# An antibody Fv against a DUF2794 domain

The binder covers a surface of strands and flanking loops on a DUF2794 domain-containing protein from Alphaproteobacteria. The structures and binding effects described here, however plausible, are computed rather than measured.

Target: MSHMNVTRKQTKAFYFSRAELSVILSAYATRVANSDWRDYALDHIANCAIFSIFRHTHEQPLFTIEKHRQKGKDKALFMLRDRQKILFKGTKLSDLISYLHRLPRLVK

Starting Fv: VH: EVKLVESGGGLVQPGGSLKLSCAASGITLSNHYMSWVRQTPEKRLEWVAYISYDGDLIYYPDTVKGRFTISRDNAKNSLYLQMSSLRSEDTAMYYCARPAYGLSSSSRSAVWGAGTTVTVSS VL: DIQMTQSPSSLSASLGGKVTITCKASQDISFILAWYQHKPGKGPRLLIQYSSTLLPDIPSRFTGSGSGRDYSFSISNLEPEDIAIYYCLQYAGDLTFGGGTQLEIK

This is the structural model for those sequences.
């Protein structure tokens, strides 16, 4: 009877889980070793958690990994953005990370 | 050398309007999430507006939603808070801020201005 | 909103002593909590982010800890310049501050 109209308590906190953050930081650490990524920041806004990846601390992010709460759905939406567009959308962080690993490296 | 300077505070009657400005130097505001935060006469800190670095995400608490509008002007490296339908409970010191990060791989300081005072009195 | 209950509201202690301030969240905030110091005439100063990570140039006598809903902040070896109001901030959702703790030196 999953269709019964039962009021659920919606959690007000929305963040990357410990496991999700571990996966993101591992992917970040791999690319830092190759000199593409130099800095990161983690921010939280209502219904959205954002991991920003920087080439230089004072520039706009190269990429953001975003976790969005979806209205009326159990699963979060993960997005990868660059400075211009959404590069990936999906409900599995692992798929986003796979996509991210396939992106071309920036060579200095 | 990073500085945030708020201005535009003053005395205003209930129901009135006021626009706060925040001029930044030493940083490019469009690269940062920014907030307006206020300290009440009772010394409580309350968030009043939040804007993402690219402007796509803007949030307000229910206490000010529909009355306050955060915006920015990238050409002037400035952040704004348009306040309308002001109430006595909006009396506070208003700060332009980048309050906290969760994690960072480098030293990223929170940056706060010294504030501008808004007094709403009948 | 995630409610933050900060205790105590005021605190009096001796120079060289240690104080502890607590914040309890109304739900799990997974370490997404900061501690601020606020002195009259200045903007708030961030001391600790992500529950326990000290900002640069913050002395190690400031410490933070906790998990889940329960977080603590301590100052050891109290100095006169530590007189201030201290606030926790959760940023796991909408930003919410604790009610503040006024620290006085007796």
């Amino acid at each position: 009877m999953s269709h019964m109209n039962v009021t659920r308590k919606q959690t007000k906190a929305f963040y990357f889980s410990r496991a999700e953050l571990s996966v993101i930081l591992s992917a970040y650490a791999t690319r830092v070793a190759n000199s593409d990524w130099r800095d990161y920041a983690l921010d939280h806004i209502a219904n959205c958690a954002i991991f920003s990846i920087f080439r230089h601390t004072h520039e706009q992010p190269l990429f953001t990994i975003e976790k969005h709460r979806q209205k009326g759905k159990d699963k979060a939406l993960f997005m990868l953005r660059d400075r211009q567009k959404i590069l990936f959308k999906g409900t599995k962080l692992s798929d986003l990370i796979s996509y991210l690993h396939r992106l071309p490296r920036l060579v200095k | 050398e990073v500085k945030l300077v708020e201005s535009g505070g003053g005395l205003v009657q209930p129901g009135g309007s006021l626009k706060l400005s925040c001029a930044a130097s030493g940083i490019t505001l469009s690269n940062h999430y920014m907030s307006w935060v206020r300290q009440t006469p009772e010394k409580r800190l309350e968030w009043v507006a939040y804007i993402s670095y690219d402007g796509d995400l803007i949030y307000y608490p229910d206490t000010v939603k529909g009355r306050f509008t955060i915006s920015r002007d990238n050409a002037k490296n400035s952040l704004y808070l348009q306040m309308s339908s002001l109430r006595s409970e909006d009396t506070a010191m208003y700060y332009c801020a980048r309050p906290a990060y969760g994690l960072s791989s480098s030293s990223r300081s929170a940056v706060w201005g010294a504030g501008t005072t808004v007094t709403v009195s009948s | 909103d995630i409610q933050m209950t900060q205790s105590p509201s005021s605190l009096s202690a001796s120079l060289g002593g240690k104080v502890t301030i607590t914040c309890k969240a109304s739900q799990d905030i997974s370490f997404i909590l900061a501690w601020y110091q606020h002195k009259p005439g200045k903007g708030p100063r961030l001391l600790i982010q992500y529950s326990s990570t000290l900002l640069p140039d913050i002395p190690s006598r400031f410490t933070g800890s906790g998990s889940g809903r329960d977080y603590s902040f301590s100052i050891s070896n109290l100095e006169p310049e530590d007189i201030a109001i201290y606030y926790c901030l959760q940023y796991a959702g909408d930003l919410t501050f604790g009610g503040g703790t006024q620290l006085e030196i007796k």

Numbering runs sequentially along each chain, with HC and LC marking the binder's heavy and light chains. HC CDR3 lies along the target's D39–D43 strand, HC CDR1 meets its H58–Q60 loop, and HC CDR2 reaches its I45, P61 and R81. The LC covers target K12–Y15. Each trial starts from the parent, the best design so far.

## The light-chain edge and the central strand

Trial 1 changes I to S at LC position 32 and G to V at LC position 93. The isoleucine packs against target Y15 and H44, and the glycine grazes H44 and A46. For this variant, predicted binding deteriorates. No reliable pose emerges; lost hydrophobic cover or crowding by valine could be responsible.

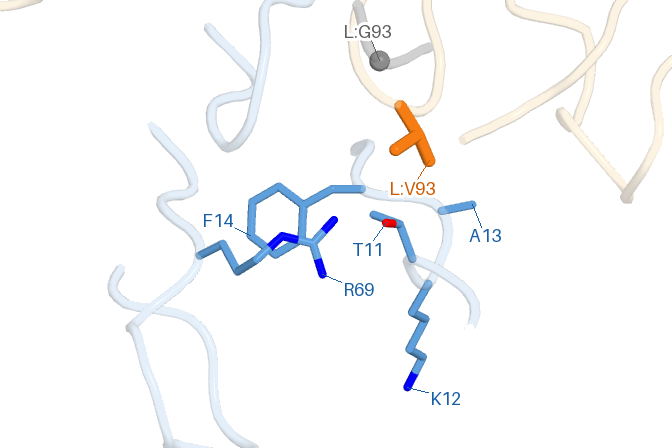
G to V at LC position 93 near target T11–F14, with the old side chain gray, the new one orange and target residues blue. The close-ups each come from a single predicted structure, whose polar contacts are dashed; the text goes by what most predictions agree on, which may be fewer bonds.

Trial 2 changes R to V at HC position 108 and D to Y at LC position 28. The arginine forms a salt bridge with target D39 and rests on F54, while the aspartate brushes A13 and Y15. This variant is predicted to be a far weaker binder than the parent. Its placement is uncertain. Valine cannot pair with a carboxylate, a plausible cost, though the tyrosine may contribute.

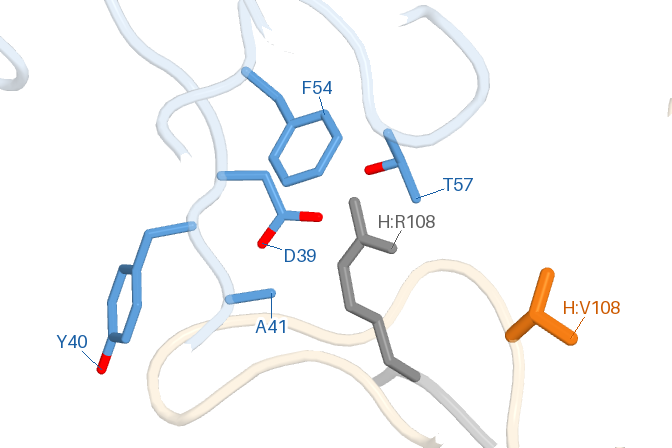
R to V at HC position 108, overlaid on the parent's pose beside target D39 and F54.

Trial 3 changes Y to G at HC positions 53 and 59, L to F at HC position 103, and G to K at LC position 93. The tyrosines cover target P61 and T64, and I45, respectively. The leucine packs on Y40 and L42, and the glycine skims H44 and A46. The combination is predicted to be unfavorable for binding. There is no dependable pose, but removing two rings probably sacrifices packing.

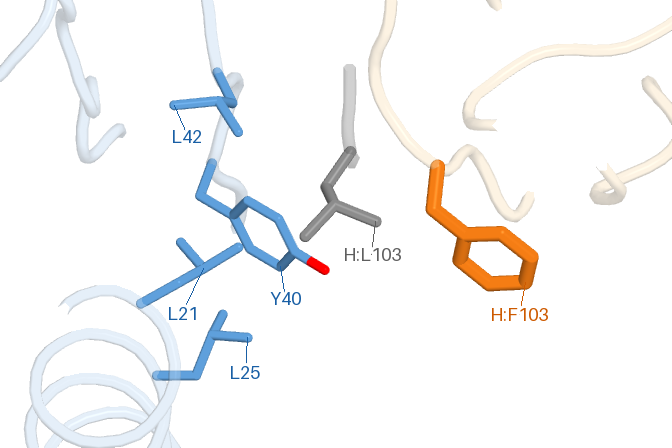
L to F at HC position 103, overlaid on the parent's pose among target L21, Y40 and L42.

Trial 4 changes N to Q at HC position 31, where asparagine hydrogen-bonds to the backbone of target H58 and Q60. In the LC it changes Q to T at position 27, A to M at 92 and D to Y at 94, residues that touch target K12 and A13, F14, and A46, respectively. The variant is expected to show much weaker binding than the parent. With several contacts at stake and no settled pose, no single mutation can be blamed.

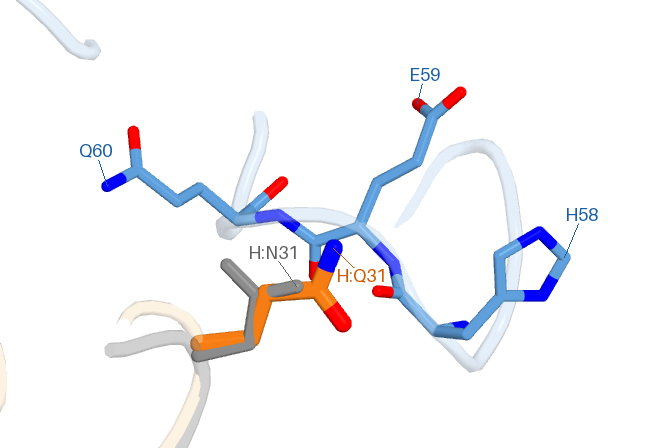
N to Q at HC position 31, overlaid on the parent's pose beside target H58–Q60.

Trial 5 changes S to F at HC position 52, Y to L at HC 101, L to V at HC 103 and A to D at LC 92. The serine has no regular contact, the tyrosine and leucine cover target Y40–D43, and the alanine's backbone bonds to F14. In predicted binding, these mutations make the binder inferior to the parent. The pose is unresolved; smaller CDR3 side chains may cover the strand less well.

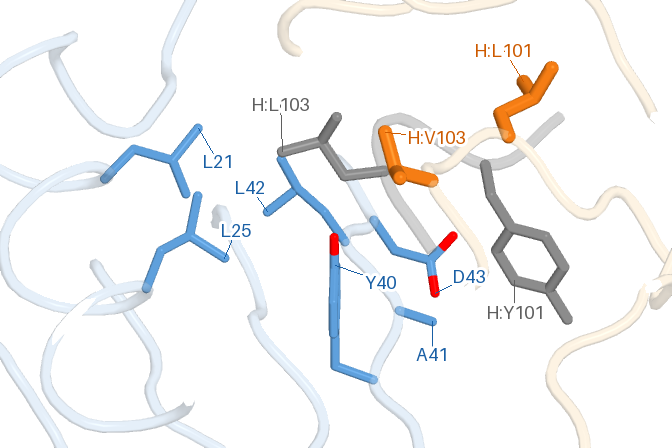
L to V at HC position 103 and Y to L at HC position 101, overlaid on the parent's pose along target Y40–D43.

## The heavy-chain loops and their neighbors

Trial 6 changes only Y to A at HC position 53, whose ring lies against target P61 and T64. For this variant, modelled binding deteriorates. Although no trustworthy pose results, this isolates the tyrosine's contribution. A methyl group presumably cannot replace a broad ring against proline.

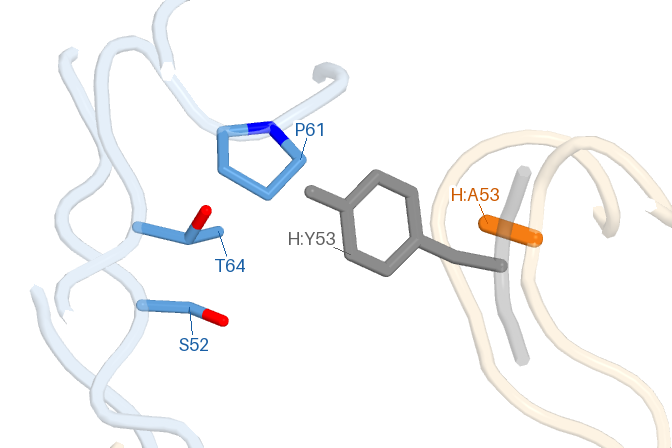
Y to A at HC position 53, overlaid on the parent's pose near target S52, P61 and T64.

Trial 7 changes I to P at LC position 29, which just reaches target Y15, and Y to W at LC position 50, which has no lasting contact. The variant is predicted to be a weaker binder than the parent. It finds no clear pose. Proline might distort LC CDR1, or tryptophan might be too bulky.

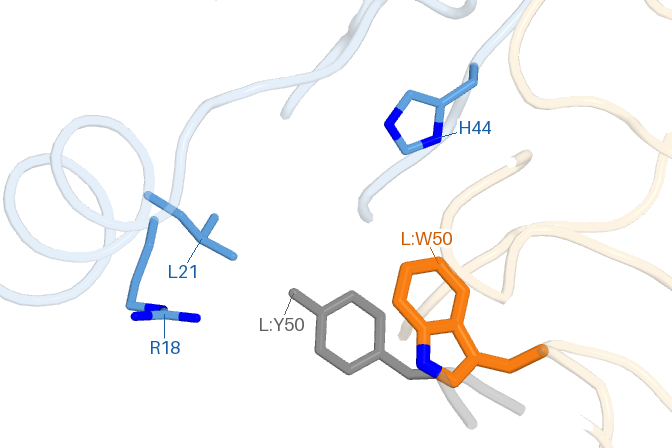
Y to W at LC position 50 near target R18, L21 and H44.

Trial 8 changes S to D at HC position 106, where both backbone and hydroxyl hydrogen-bond to target D39. The mutation is predicted to be unfavorable for binding. The geometry is uncertain, but replacing a hydrogen-bond donor with a negative charge beside D39 likely introduces repulsion.

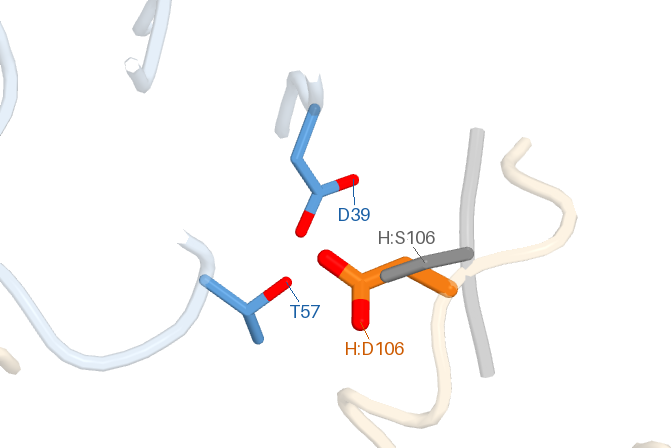
S to D at HC position 106, overlaid on the parent's pose beside target D39 and T57.

Trial 9 makes four HC mutations: N to S at position 31, D to N at 54, D to Q at 56 and G to S at 102. The asparagine bonds to the target's H58–Q60 loop, the first aspartate has no stable partner, the second pairs with R81, and the glycine's backbone bonds to L42. The variant is expected to bind more strongly than the parent, and replaces it.

HC S31 now bonds to the backbone of target T57, HC N54 grazes Q60 and R83, and HC Q56 hydrogen-bonds to R81. HC S102 packs on L42, without the backbone bond in this model. Nearby, HC Y50 gains a bond to D43 and HC L57 packs on I50. The loops may simply seat better, but credit cannot be divided.

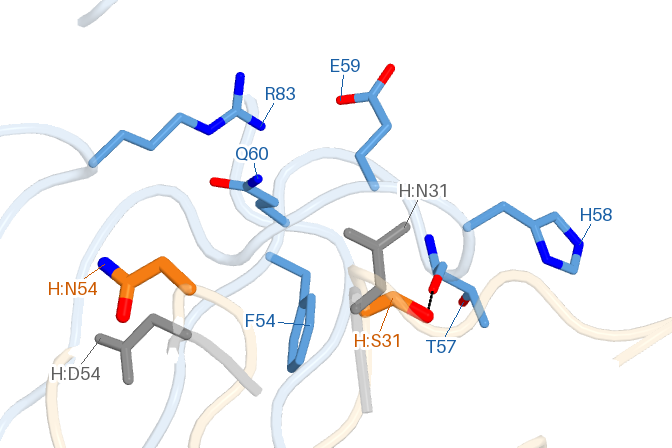
N to S at HC position 31 and D to N at HC position 54, near target T57–Q60 and R83.

## Around the CDR3 loops

Trial 10 changes P to L at HC position 99, which has no consistent contact, and L to P at LC position 95, which barely reaches target I45. In predicted binding, the pair makes the binder superior to the parent, and both are kept. LC P95 packs on I45, while HC L99 stays off the target. HC Y101 regains contact with D43 as HC Y50 loses its bond there. Better hydrophobic fit or altered loop shape could explain the gain.

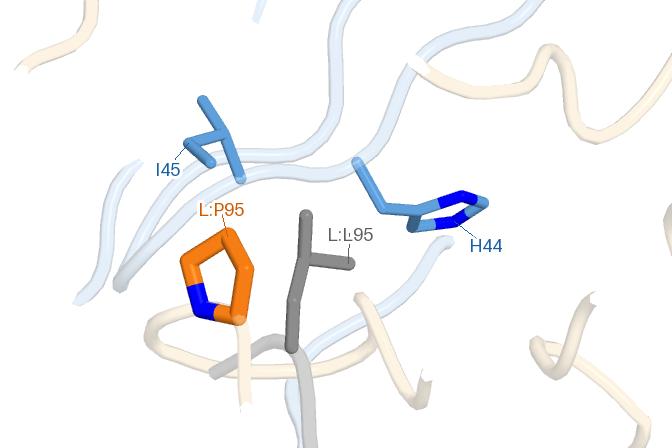
L to P at LC position 95 beside target H44 and I45.

Trial 11 changes S to R at HC position 105, which hydrogen-bonds to target D39 and the backbone of Y40. For this variant, predicted binding persists essentially unchanged, so the parent stays. Arginine keeps the backbone pairing with Y40 and trades the hydroxyl's bonds for one to target Y28, apparently an even exchange.

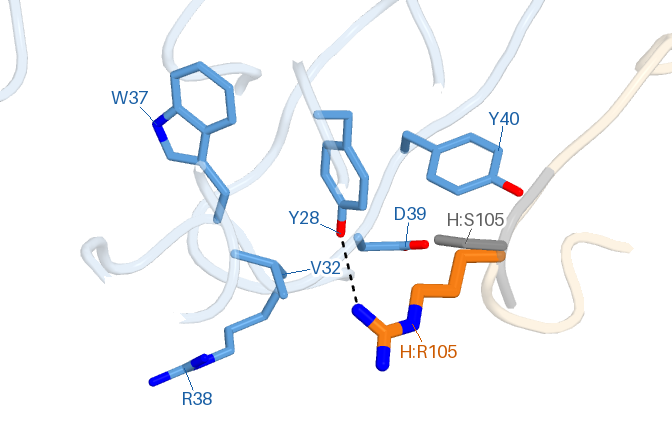
S to R at HC position 105 near target Y28, D39 and Y40.

Trial 12 makes four HC mutations: S to Y at position 30, S to H at 31, Y to R at 33 and Y to I at 50. The old residues touch target Q60, H58, D43 and I45, respectively. This variant is predicted to be a far weaker binder than the parent. No convincing pose remains, perhaps because it crowds the target loop while stripping two rings from the strand.

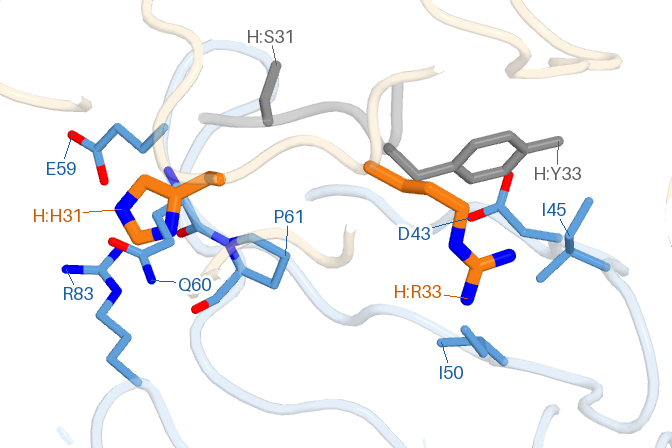
S to H at HC position 31 and Y to R at HC position 33, overlaid on the parent's pose near target D43, I45 and E59–P61.

Trial 13 changes S to D at HC position 31, Y to I at HC 50, Y to N at HC 101 and P to W at LC 95. The serine touches target H58, HC Y50 and the proline meet I45, and HC Y101 covers A41 and D43. The set is predicted to be unfavorable for binding.

HC I50 still packs on target I45, but LC W95 loses it. HC N101 barely reaches the strand, HC S102 lets go of L42, and HC D31 lies against the acidic E59. Poorer packing and charge repulsion may both contribute.

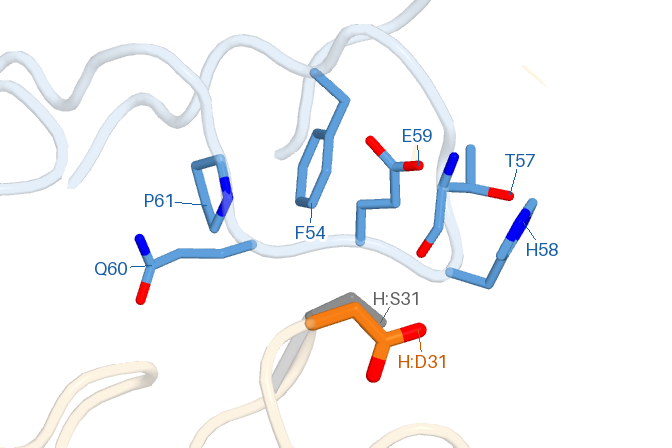
S to D at HC position 31 beside target T57, H58 and E59.

## The second shell and HC CDR2

Trial 14 changes Y to K at LC position 50, where the tyrosine has no steady partner on the target. The variant is expected to bind more strongly than the parent, and is carried forward. Lysine makes no steady contact either. HC Y101 and S102 gain contacts with target L42, and HC Y50 bonds to D43, while the HC R98 salt bridge to D43 and the HC Q56 bond to R81 disappear. The effect looks indirect, perhaps through CDR3 positioning.

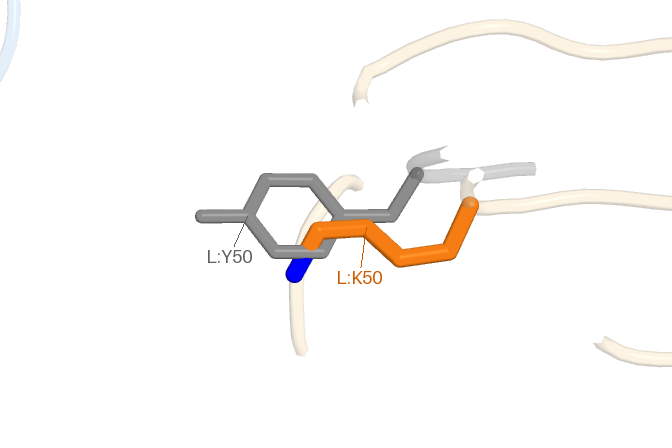
Y to K at LC position 50, with no target residue close enough to draw.

Trial 15 changes R to N at HC position 98 and A to G at HC position 100, neither now in regular contact with the target. In predicted binding, the pair makes the binder superior to the parent, and both are retained. HC N98 stays clear and HC G100 only brushes target D43, so contacts do not explain the gain.

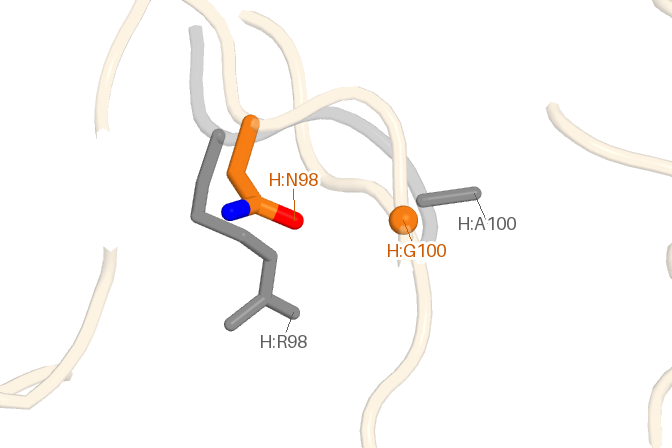
A to G at HC position 100 and R to N at HC position 98, with no target residue close enough to draw.

Trial 16 changes Y to R at HC position 53 and N to S at HC position 54. The tyrosine now bonds to target S52 and packs on F54 and P61, and the asparagine bonds to the backbone of R83. For this variant, predicted binding deteriorates sharply. No firm pose emerges. Losing the ring again seems costly, although the serine may share responsibility.

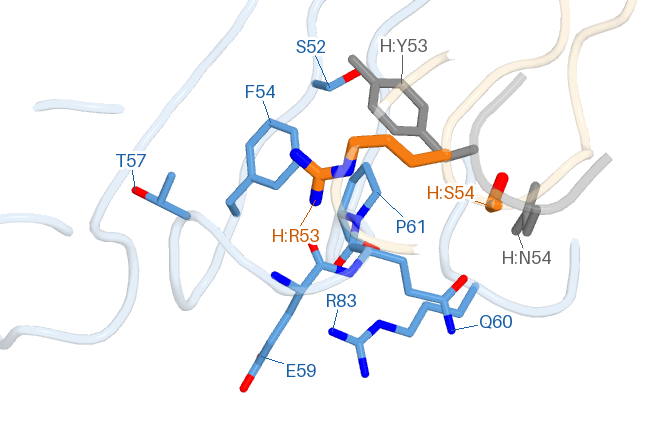
Y to R at HC position 53 and N to S at HC position 54, overlaid on the parent's pose near target S52, F54, P61 and R83.

## What this surface asks of a binder

The best design is the trial 15 variant, combining the mutations of trials 9, 10, 14 and 15. It has a confidently modelled interface and is predicted to bind far better than the starting Fv.

Final Fv: VH: EVKLVESGGGLVQPGGSLKLSCAASGITLSSHYMSWVRQTPEKRLEWVAYISYNGQLIYYPDTVKGRFTISRDNAKNSLYLQMSSLRSEDTAMYYCANLGYSLSSSSRSAVWGAGTTVTVSS VL: DIQMTQSPSSLSASLGGKVTITCKASQDISFILAWYQHKPGKGPRLLIQKSSTLLPDIPSRFTGSGSGRDYSFSISNLEPEDIAIYYCLQYAGDPTFGGGTQLEIK

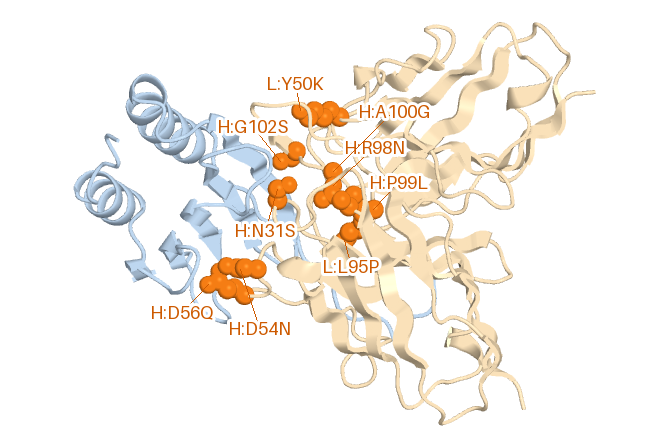
The final complex, with the target pale blue, the binder pale orange and side chains that differ from the start as orange spheres.

The predictions favor an HC CDR3 that pairs its backbone with target Y40 and L42, with an aromatic at HC 101 and leucine at HC 103 covering the strand. Target D39 suits donors and positive charge, supplied by HC S106 and R108, while HC 105 accepts serine or arginine.

They also favor tyrosine at HC 53 against target P61, nonpolar cover for I45 from HC Y50 and Y59, and LC I32 against Y15. Small or neutral polar residues at HC 31, 54 and 56 work as a group, and positions off the interface, such as LC 50, can matter too. The models argue against acid beside target D39, against giving up the ring at HC 53 and, less certainly, against bulk or negative charge facing the H58–Q60 loop.